Nanobody variants against a Streptomyces anti-sigma factor antagonist

The target, an anti-sigma factor antagonist from Streptomyces: MPDRALVVTADHSPSGAVVLRLKGVLDHLTAARFRRTVEEIPLRAESPLVLDMSRLSFCDSVGLTELLLAHRRARTASTSVLLVGVSRELGHLLELTGVDRVLTAGEGPVGGPGDGSRPARE

The starting binder, a nanobody: EVQLVESGGGLVQPGGSLTLSCAASGFTFSSYVMAWYRQAPGKKRELVAYINSDGSANYMKSVKGRFTISRDNAKNSVYLQMNSLRAEDTAVYYCAANSSGSVRPYWGQGTLVTVSS

Predicted structure:
């Protein structure tokens, strides 16, 4: 039973980086717990939110939506989400659904910011 | 072009030590999460350790306390110090680089570590 639940632990580095370690299942039953945990993280510009997926055993379409919501929140805070330890199976799912492209497209391409990320992708 | 070149693998006795190195080029090294993965014969590739851009390190349970990951941003290099090696640590070790938002790391070619009497 505990192995089918989601445990999310946050580790804060002395330098301000945040790692969320996911263990178990990210699905329609656990999504709200994940979302609430992410909303409580004090995100800072240029300090990425690292999601450690190495202990995540299952992720369904609701779980994928949660990853996209976390990504959107990070972008709003002028930072990004990094995924580490993505299983072969989860990686294939992200590719098949196109979620991987949305997560990589979050570098701020819109119209004329002077930060060196050029919006040449139009 | 992104390149990751691992080195430092070899044959070592149980209880011994090795240091793996990964030299990176073709990207802004200081902004990436760098990681080591390993793949033992007949097994799936597994994450071993990773290090954030700010130098904070993270380890899988099986290696915590024995392995140390570090990075040198001036040399565009990441290292894995492996102590108290066991036969179960025998694997090809891969360096990996993750950019923001990316679900696919860039991979190195791998370096073989064999722990045997």
């Amino acid at each position: 039973m505990p192995d089918r639940a989601l445990v999310v632990t946050a580790d804060h580095s002395p330098s301000g980086a945040v790692v969320l370690r996911l263990k178990g299942v990210l699905d329609h039953l656990t999504a709200a717990r994940f979302r609430r945990t992410v909303e409580e993280i004090p995100l800072r510009a240029e300090s990425p939110l690292v999601l450690d997926m190495s202990r995540l055993s299952f992720c369904d379409s609701v779980g994928l939506t949660e990853l996209l919501l976390a990504h959107r929140r990070a972008r709003t805070a002028s930072t990004s989400v990094l995924l580490v330890g993505v299983s072969r199976e989860l990686g294939h799912l992200l590719e098949l659904t196109g979620v991987d492209r949305v997560l990589t497209a979050g570098e701020g391409p819109v119209g004329g910011p002077g930060d060196g990320s050029r919006p040449a992708r139009e | 072009e992104v390149q990751l070149v691992e080195s430092g693998g070899g044959l070592v006795q149980p209880g011994g030590s090795l240091t793996l190195s990964c030299a990176a080029s073709g990207f802004t090294f200081s902004s990436y999460v760098m990681a080591w993965y390993r793949q033992a014969p007949g097994k799936k590739r597994e994450l071993v350790a990773y290090i954030n851009s700010d130098g904070s390190a993270n380890y899988m349970k099986s290696v915590k306390g024995r392995f140390t990951i570090s990075r040198d941003n001036a040399k565009n290099s990441v290292y894995l110090q492996m102590n108290s090696l066991r036969a179960e640590d025998t694997a090809v070790y891969y360096c990996a680089a993750n950019s923001s938002g990316s679900v696919r790391p860039y991979w190195g070619q791998g370096t073989l570590v064999t722990v045997s009497s």

Residues are numbered sequentially along each chain. The target site spans a strand surface bearing Val19, Arg21, Asp52, Leu82 and Val84, a loop around Ser15, and a helical region bearing Glu89, Leu94, Glu95 and Asp100. The binder's CDR2 lies over the strands and loop, while CDR3 reaches toward the helical region. All structures and outcomes here come from computation, and none has been measured.

The first variant combines N52F in CDR2 with V103G in CDR3 and ranks far worse than the start. Binder Asn52 only grazes target Val19 and Val50, whereas binder Val103 rests against Leu83, Leu94 and Asp100. The variant has no reliable placement. Glycine may leave a hydrophobic gap, or phenylalanine may crowd the strands.

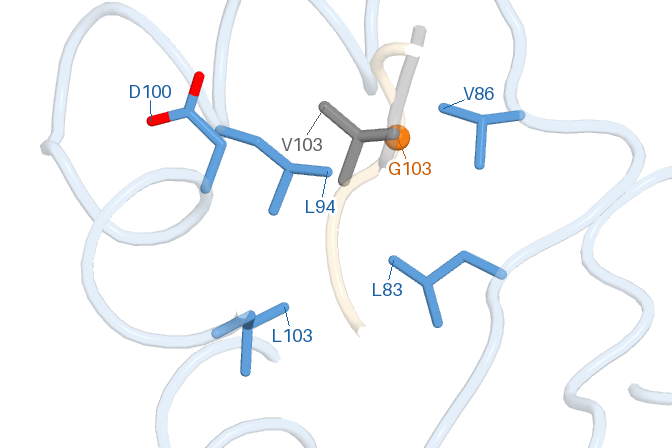
V103G beside target Leu83, Leu94 and Asp100, with the old side chain gray, the new one orange and target residues blue. Only one of the repeated predictions is pictured each time, with dashes for its possible hydrogen bonds; the description keeps to bonds found in a majority of the models.

Pairing N52F with R104Y in CDR3 is also computed to be strongly unfavorable. Tyrosine cannot reproduce the salt bridge from binder Arg104 to target Glu95, but without a trustworthy pose, that loss cannot be separated from the added bulk at position 52.

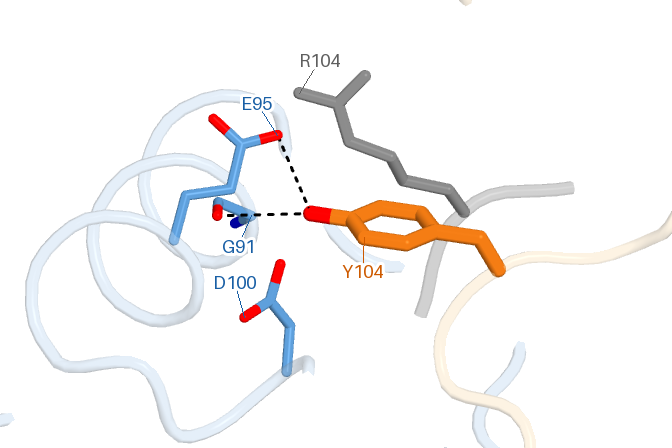
R104Y near target Gly91, Glu95 and Asp100.

S100P with G101S, both in CDR3, ranks better and becomes the current lead. Binder Ser100 skims target residues 80 to 82, while Pro100 meets Glu107 in a shifted pose. Binder Ser101 gives up glycine's backbone hydrogen bonds to target Val81 and Thr104. Both changes restrict backbone freedom, so a stiffer loop may outweigh those losses.

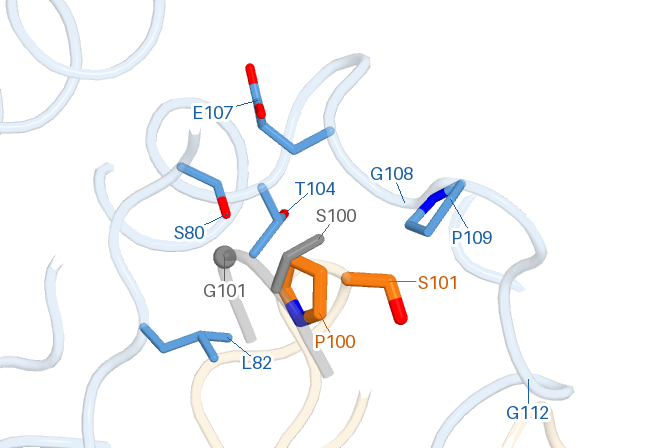
S100P and G101S with target Ser80, Leu82, Thr104 and Glu107.

Adding S102G and R104L to CDR3 ranks far worse than the current lead. Binder Ser102 hardly reaches target Thr104, but Arg104 pairs with Glu95. No dependable complex emerges, possibly because the loop loosens as it loses that charge pair.

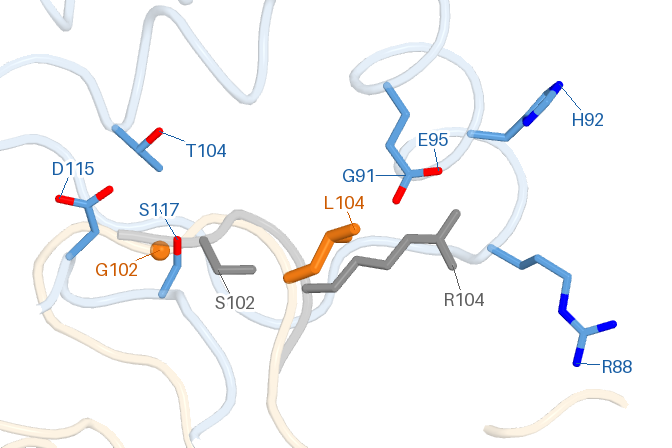
R104L and S102G near target Gly91, Glu95 and Thr104.

Y50K in CDR2 with N98Y in CDR3 is computed to be very unfavorable. Binder Tyr50 lies against target Val19, Asp52 and Val84 and hydrogen bonds to Asp52, while binder Asn98 makes only glancing contact. The new pose is uncertain. Lysine probably covers the valines less well than a ring, though the larger residue at 98 could also interfere.

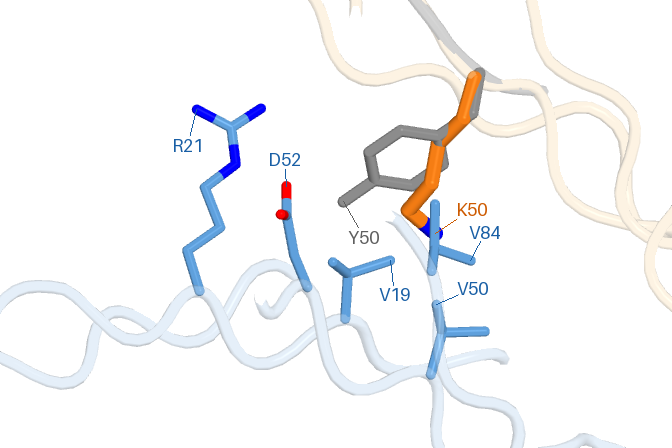
Y50K laid onto the earlier design's pose, with target Val19, Asp52 and Val84.

With N52L and V103I, the design ranks far better, and both changes join the current lead. Binder Leu52 settles against target Val19, which asparagine only brushed. Binder Ile103 keeps valine's partners, Leu83, Leu94 and Asp100, and binder Asp54 gains a hydrogen bond to the target Ser15 backbone. Fuller hydrophobic packing is a plausible reason, although neither change is isolated.

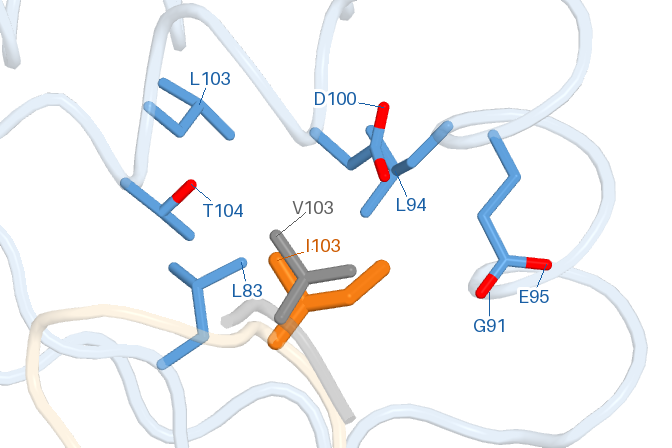
V103I among target Leu83, Leu94 and Asp100.

D54T alone, in CDR2, ranks far worse. Binder Asp54 hydrogen bonds to target Ser13 and Ser15, whereas threonine finds no lasting partner. The pose moves, and binder Ile103 loses target Leu83. The carboxylate, able to accept several hydrogen bonds, appears to anchor this edge of the interface.

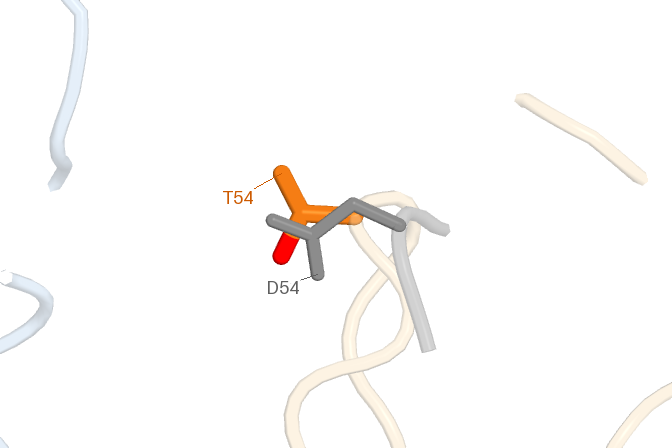
D54T with the old binder laid onto the new pose and no target residue near enough to draw.

The CDR2 pair Y50K and S56T is computed to be strongly unfavorable. Binder Ser56 is peripheral, just reaching target Ser13 and Pro14. This variant cannot be placed reliably, and removing the well-packed binder Tyr50 seems the likelier cause.

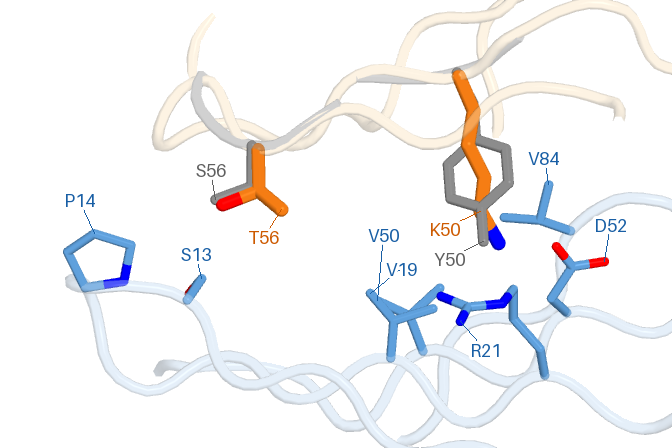
Y50K and S56T laid onto the earlier design's pose, with target Ser13, Pro14, Val19 and Asp52.

Combining Y50D with D54T likewise ranks far worse. The pose is unresolved, but an aspartate at binder position 50 would lack the ring and could repel target Asp52. Since D54T is damaging by itself, the share due to Y50D is unknown.

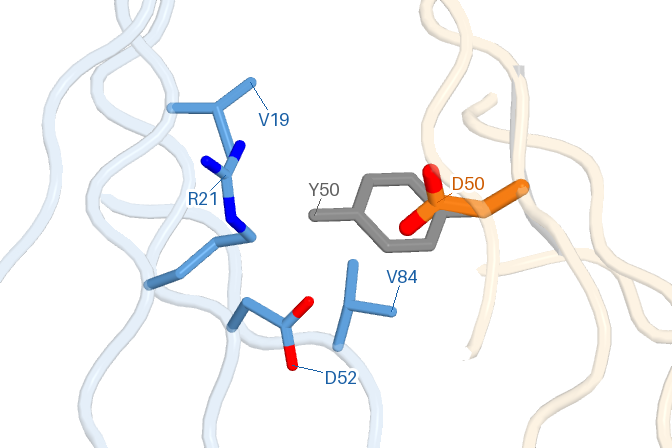
Y50D laid onto the earlier design's pose, beside target Val19, Arg21, Asp52 and Val84.

For D54N with N58K, both in CDR2, the computed result is very unfavorable. Binder Asn54 keeps a hydrogen bond to target Ser15 but loses those to Ser13 and the Ser15 backbone. Binder Lys58 trades asparagine's hydrogen bond to target Arg21 for contact with Asp11 and Val19. As the pose shifts, binder Leu52 gains target Val50 and Ile103 loses Leu83. A thinner hydrogen bond network may explain the drop.

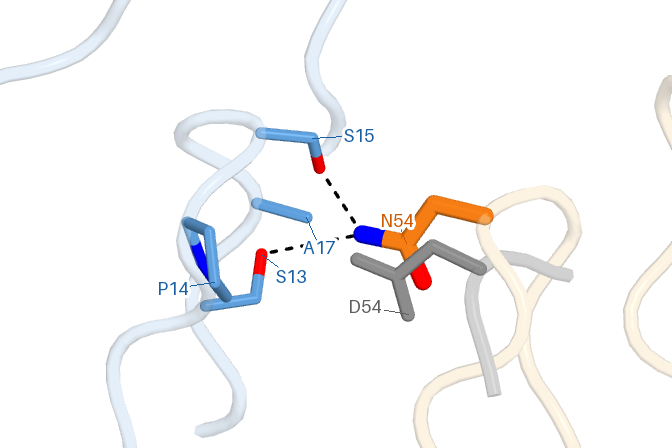
D54N beside target Ser13, Pro14, Ser15 and Ala17.

N58D with R104E ranks far worse. Binder Asp58 turns the hydrogen bond with target Arg21 into a salt bridge, but sits near the like-charged target Asp52. Binder Glu104 loses the bridge to Glu95 and holds no stable contact in the altered pose. Repulsion at either place could outweigh the new charge pair.

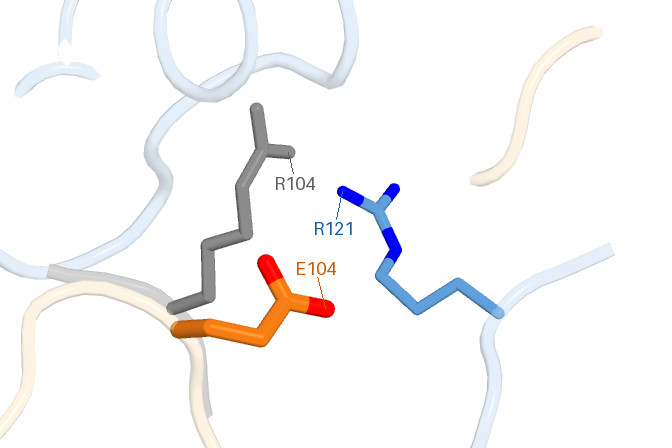
R104E with the old binder laid onto the new pose, showing target Arg121.

S101R in CDR3 is computed to be favorable and is carried into the current lead. Serine grazes target Thr104, and arginine extends that light contact to Gly106, Gly108 and Val110. Binder Pro100 also gains packing against target Ser80. Arginine forms no salt bridge, and these small differences do not clearly explain the gain.

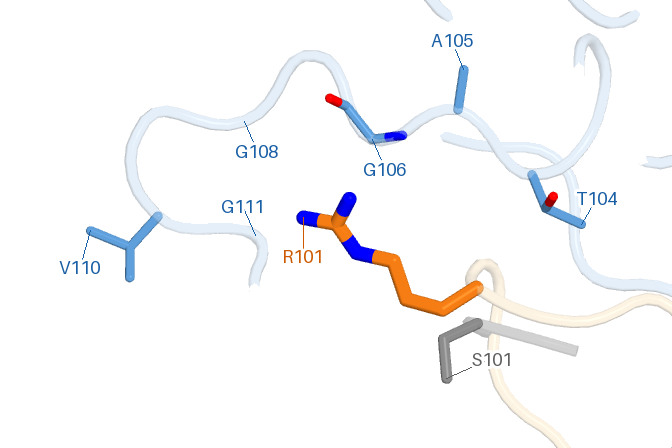
S101R near target Thr104, Gly106, Gly108 and Val110.

The single change I103Y ranks worse. Tyrosine retains isoleucine's contacts with target Leu83, Gly91, Leu94 and Asp100, adds Val86 and hydrogen bonds to Glu95, so its own contacts do not account for the result. Binder Pro100 loses target Ser80, suggesting that the ring is accommodated at a cost elsewhere in the loop.

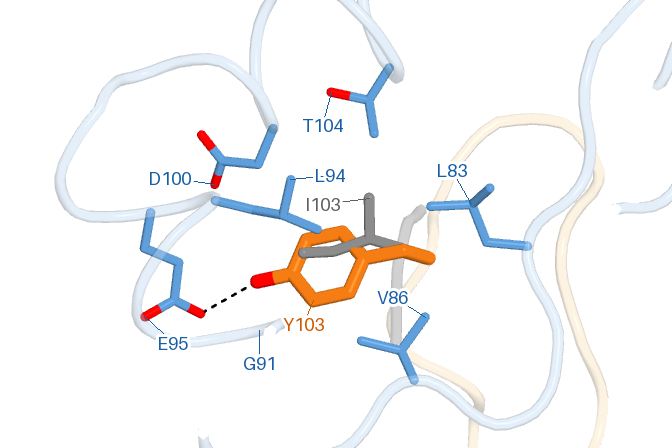
I103Y among target Leu83, Val86, Leu94 and Glu95.

Y50E together with R104L is computed to be strongly unfavorable. Binder Glu50 exchanges tyrosine's packing and hydrogen bond for a salt bridge to target Arg21, while binder Leu104 leaves Glu95 for Val86 and Gly91. The binder moves, and its framework residues Tyr37, Lys44 and Leu47 lose target Gly85, Glu89 and Val84, respectively. The new contacts apparently cannot repay this wider disruption.

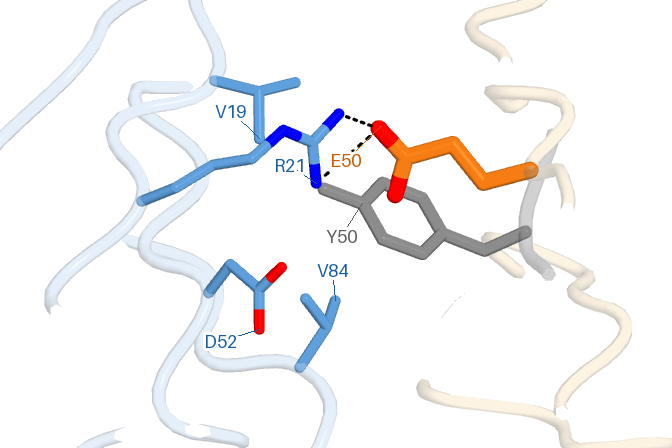
Y50E with target Val19, Arg21, Asp52 and Val84.

R101G, which restores the starting residue, ranks far worse than the current lead. Glycine recovers its backbone hydrogen bonds to target Val81 and Thr104, but the pose shifts, separating binder Tyr50 from target Val19 and binder Pro100 from Ser80. Those hydrogen bonds may come with a poorer overall seating, which serine and arginine avoid.

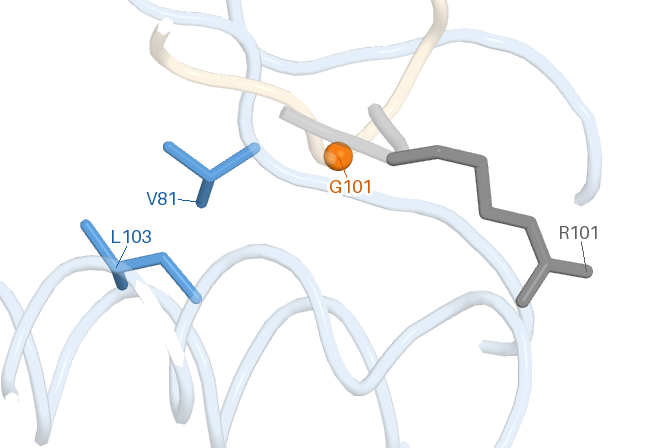
R101G with the old binder laid onto the new pose, showing target Val81 and Leu103.

Y50R with D54S is computed to be very unfavorable. The changes remove both the ring over target Val19 and Val84 and the carboxylate facing Ser13 and Ser15. No credible pose results, and either loss could be responsible.

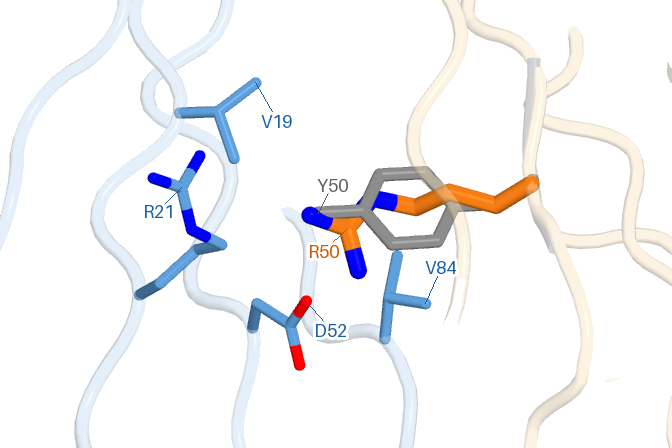
Y50R laid onto the earlier design's pose, near target Val19, Arg21, Asp52 and Val84.

The best design overall carries N52L, S100P, G101R (by way of serine) and V103I. It ranks far better than the start, and its interface is predicted with confidence.

Its sequence: EVQLVESGGGLVQPGGSLTLSCAASGFTFSSYVMAWYRQAPGKKRELVAYILSDGSANYMKSVKGRFTISRDNAKNSVYLQMNSLRAEDTAVYYCAANSPRSIRPYWGQGTLVTVSS

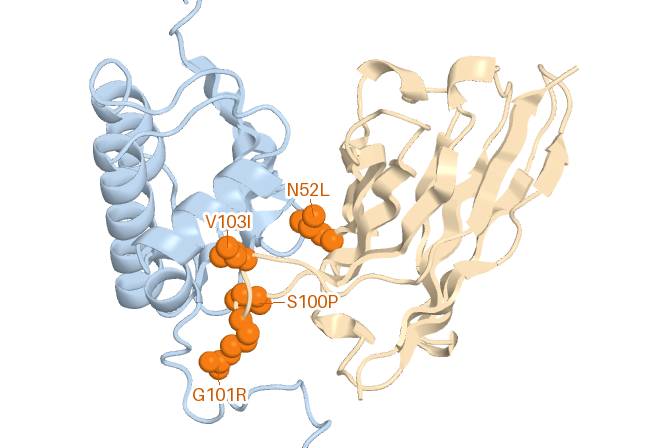
The whole final complex, with the target pale blue, the binder pale orange and side chains that differ from the start as orange spheres.

The predictions favor a binder that covers the target's strand surface with hydrophobic side chains and secures the edges with polar ones. In CDR2, that means Tyr50 over target Val19, Asp52 and Val84, Leu52 against Val19, Asp54 hydrogen bonded to Ser13 and Ser15, and neutral Asn58 at Arg21. In CDR3, they favor Pro100 against target Ser80 and Leu82, arginine at 101, a medium aliphatic Ile103 against Leu83 and Leu94, and positive Arg104 opposite Glu95. Binder framework residues Tyr37, Lys44 and Leu47 also contribute contacts, though they are never varied.

Single changes argue against threonine at binder position 54, glycine at 101 and tyrosine at 103. Evidence from paired changes, which is less certain, argues against charged residues at 50 or 58, phenylalanine at 52, glycine at 103 and losing the positive charge at 104. Across this site, the predictions favor preserving the existing packing and polar anchors over gaining a salt bridge or hydrogen bond that displaces them.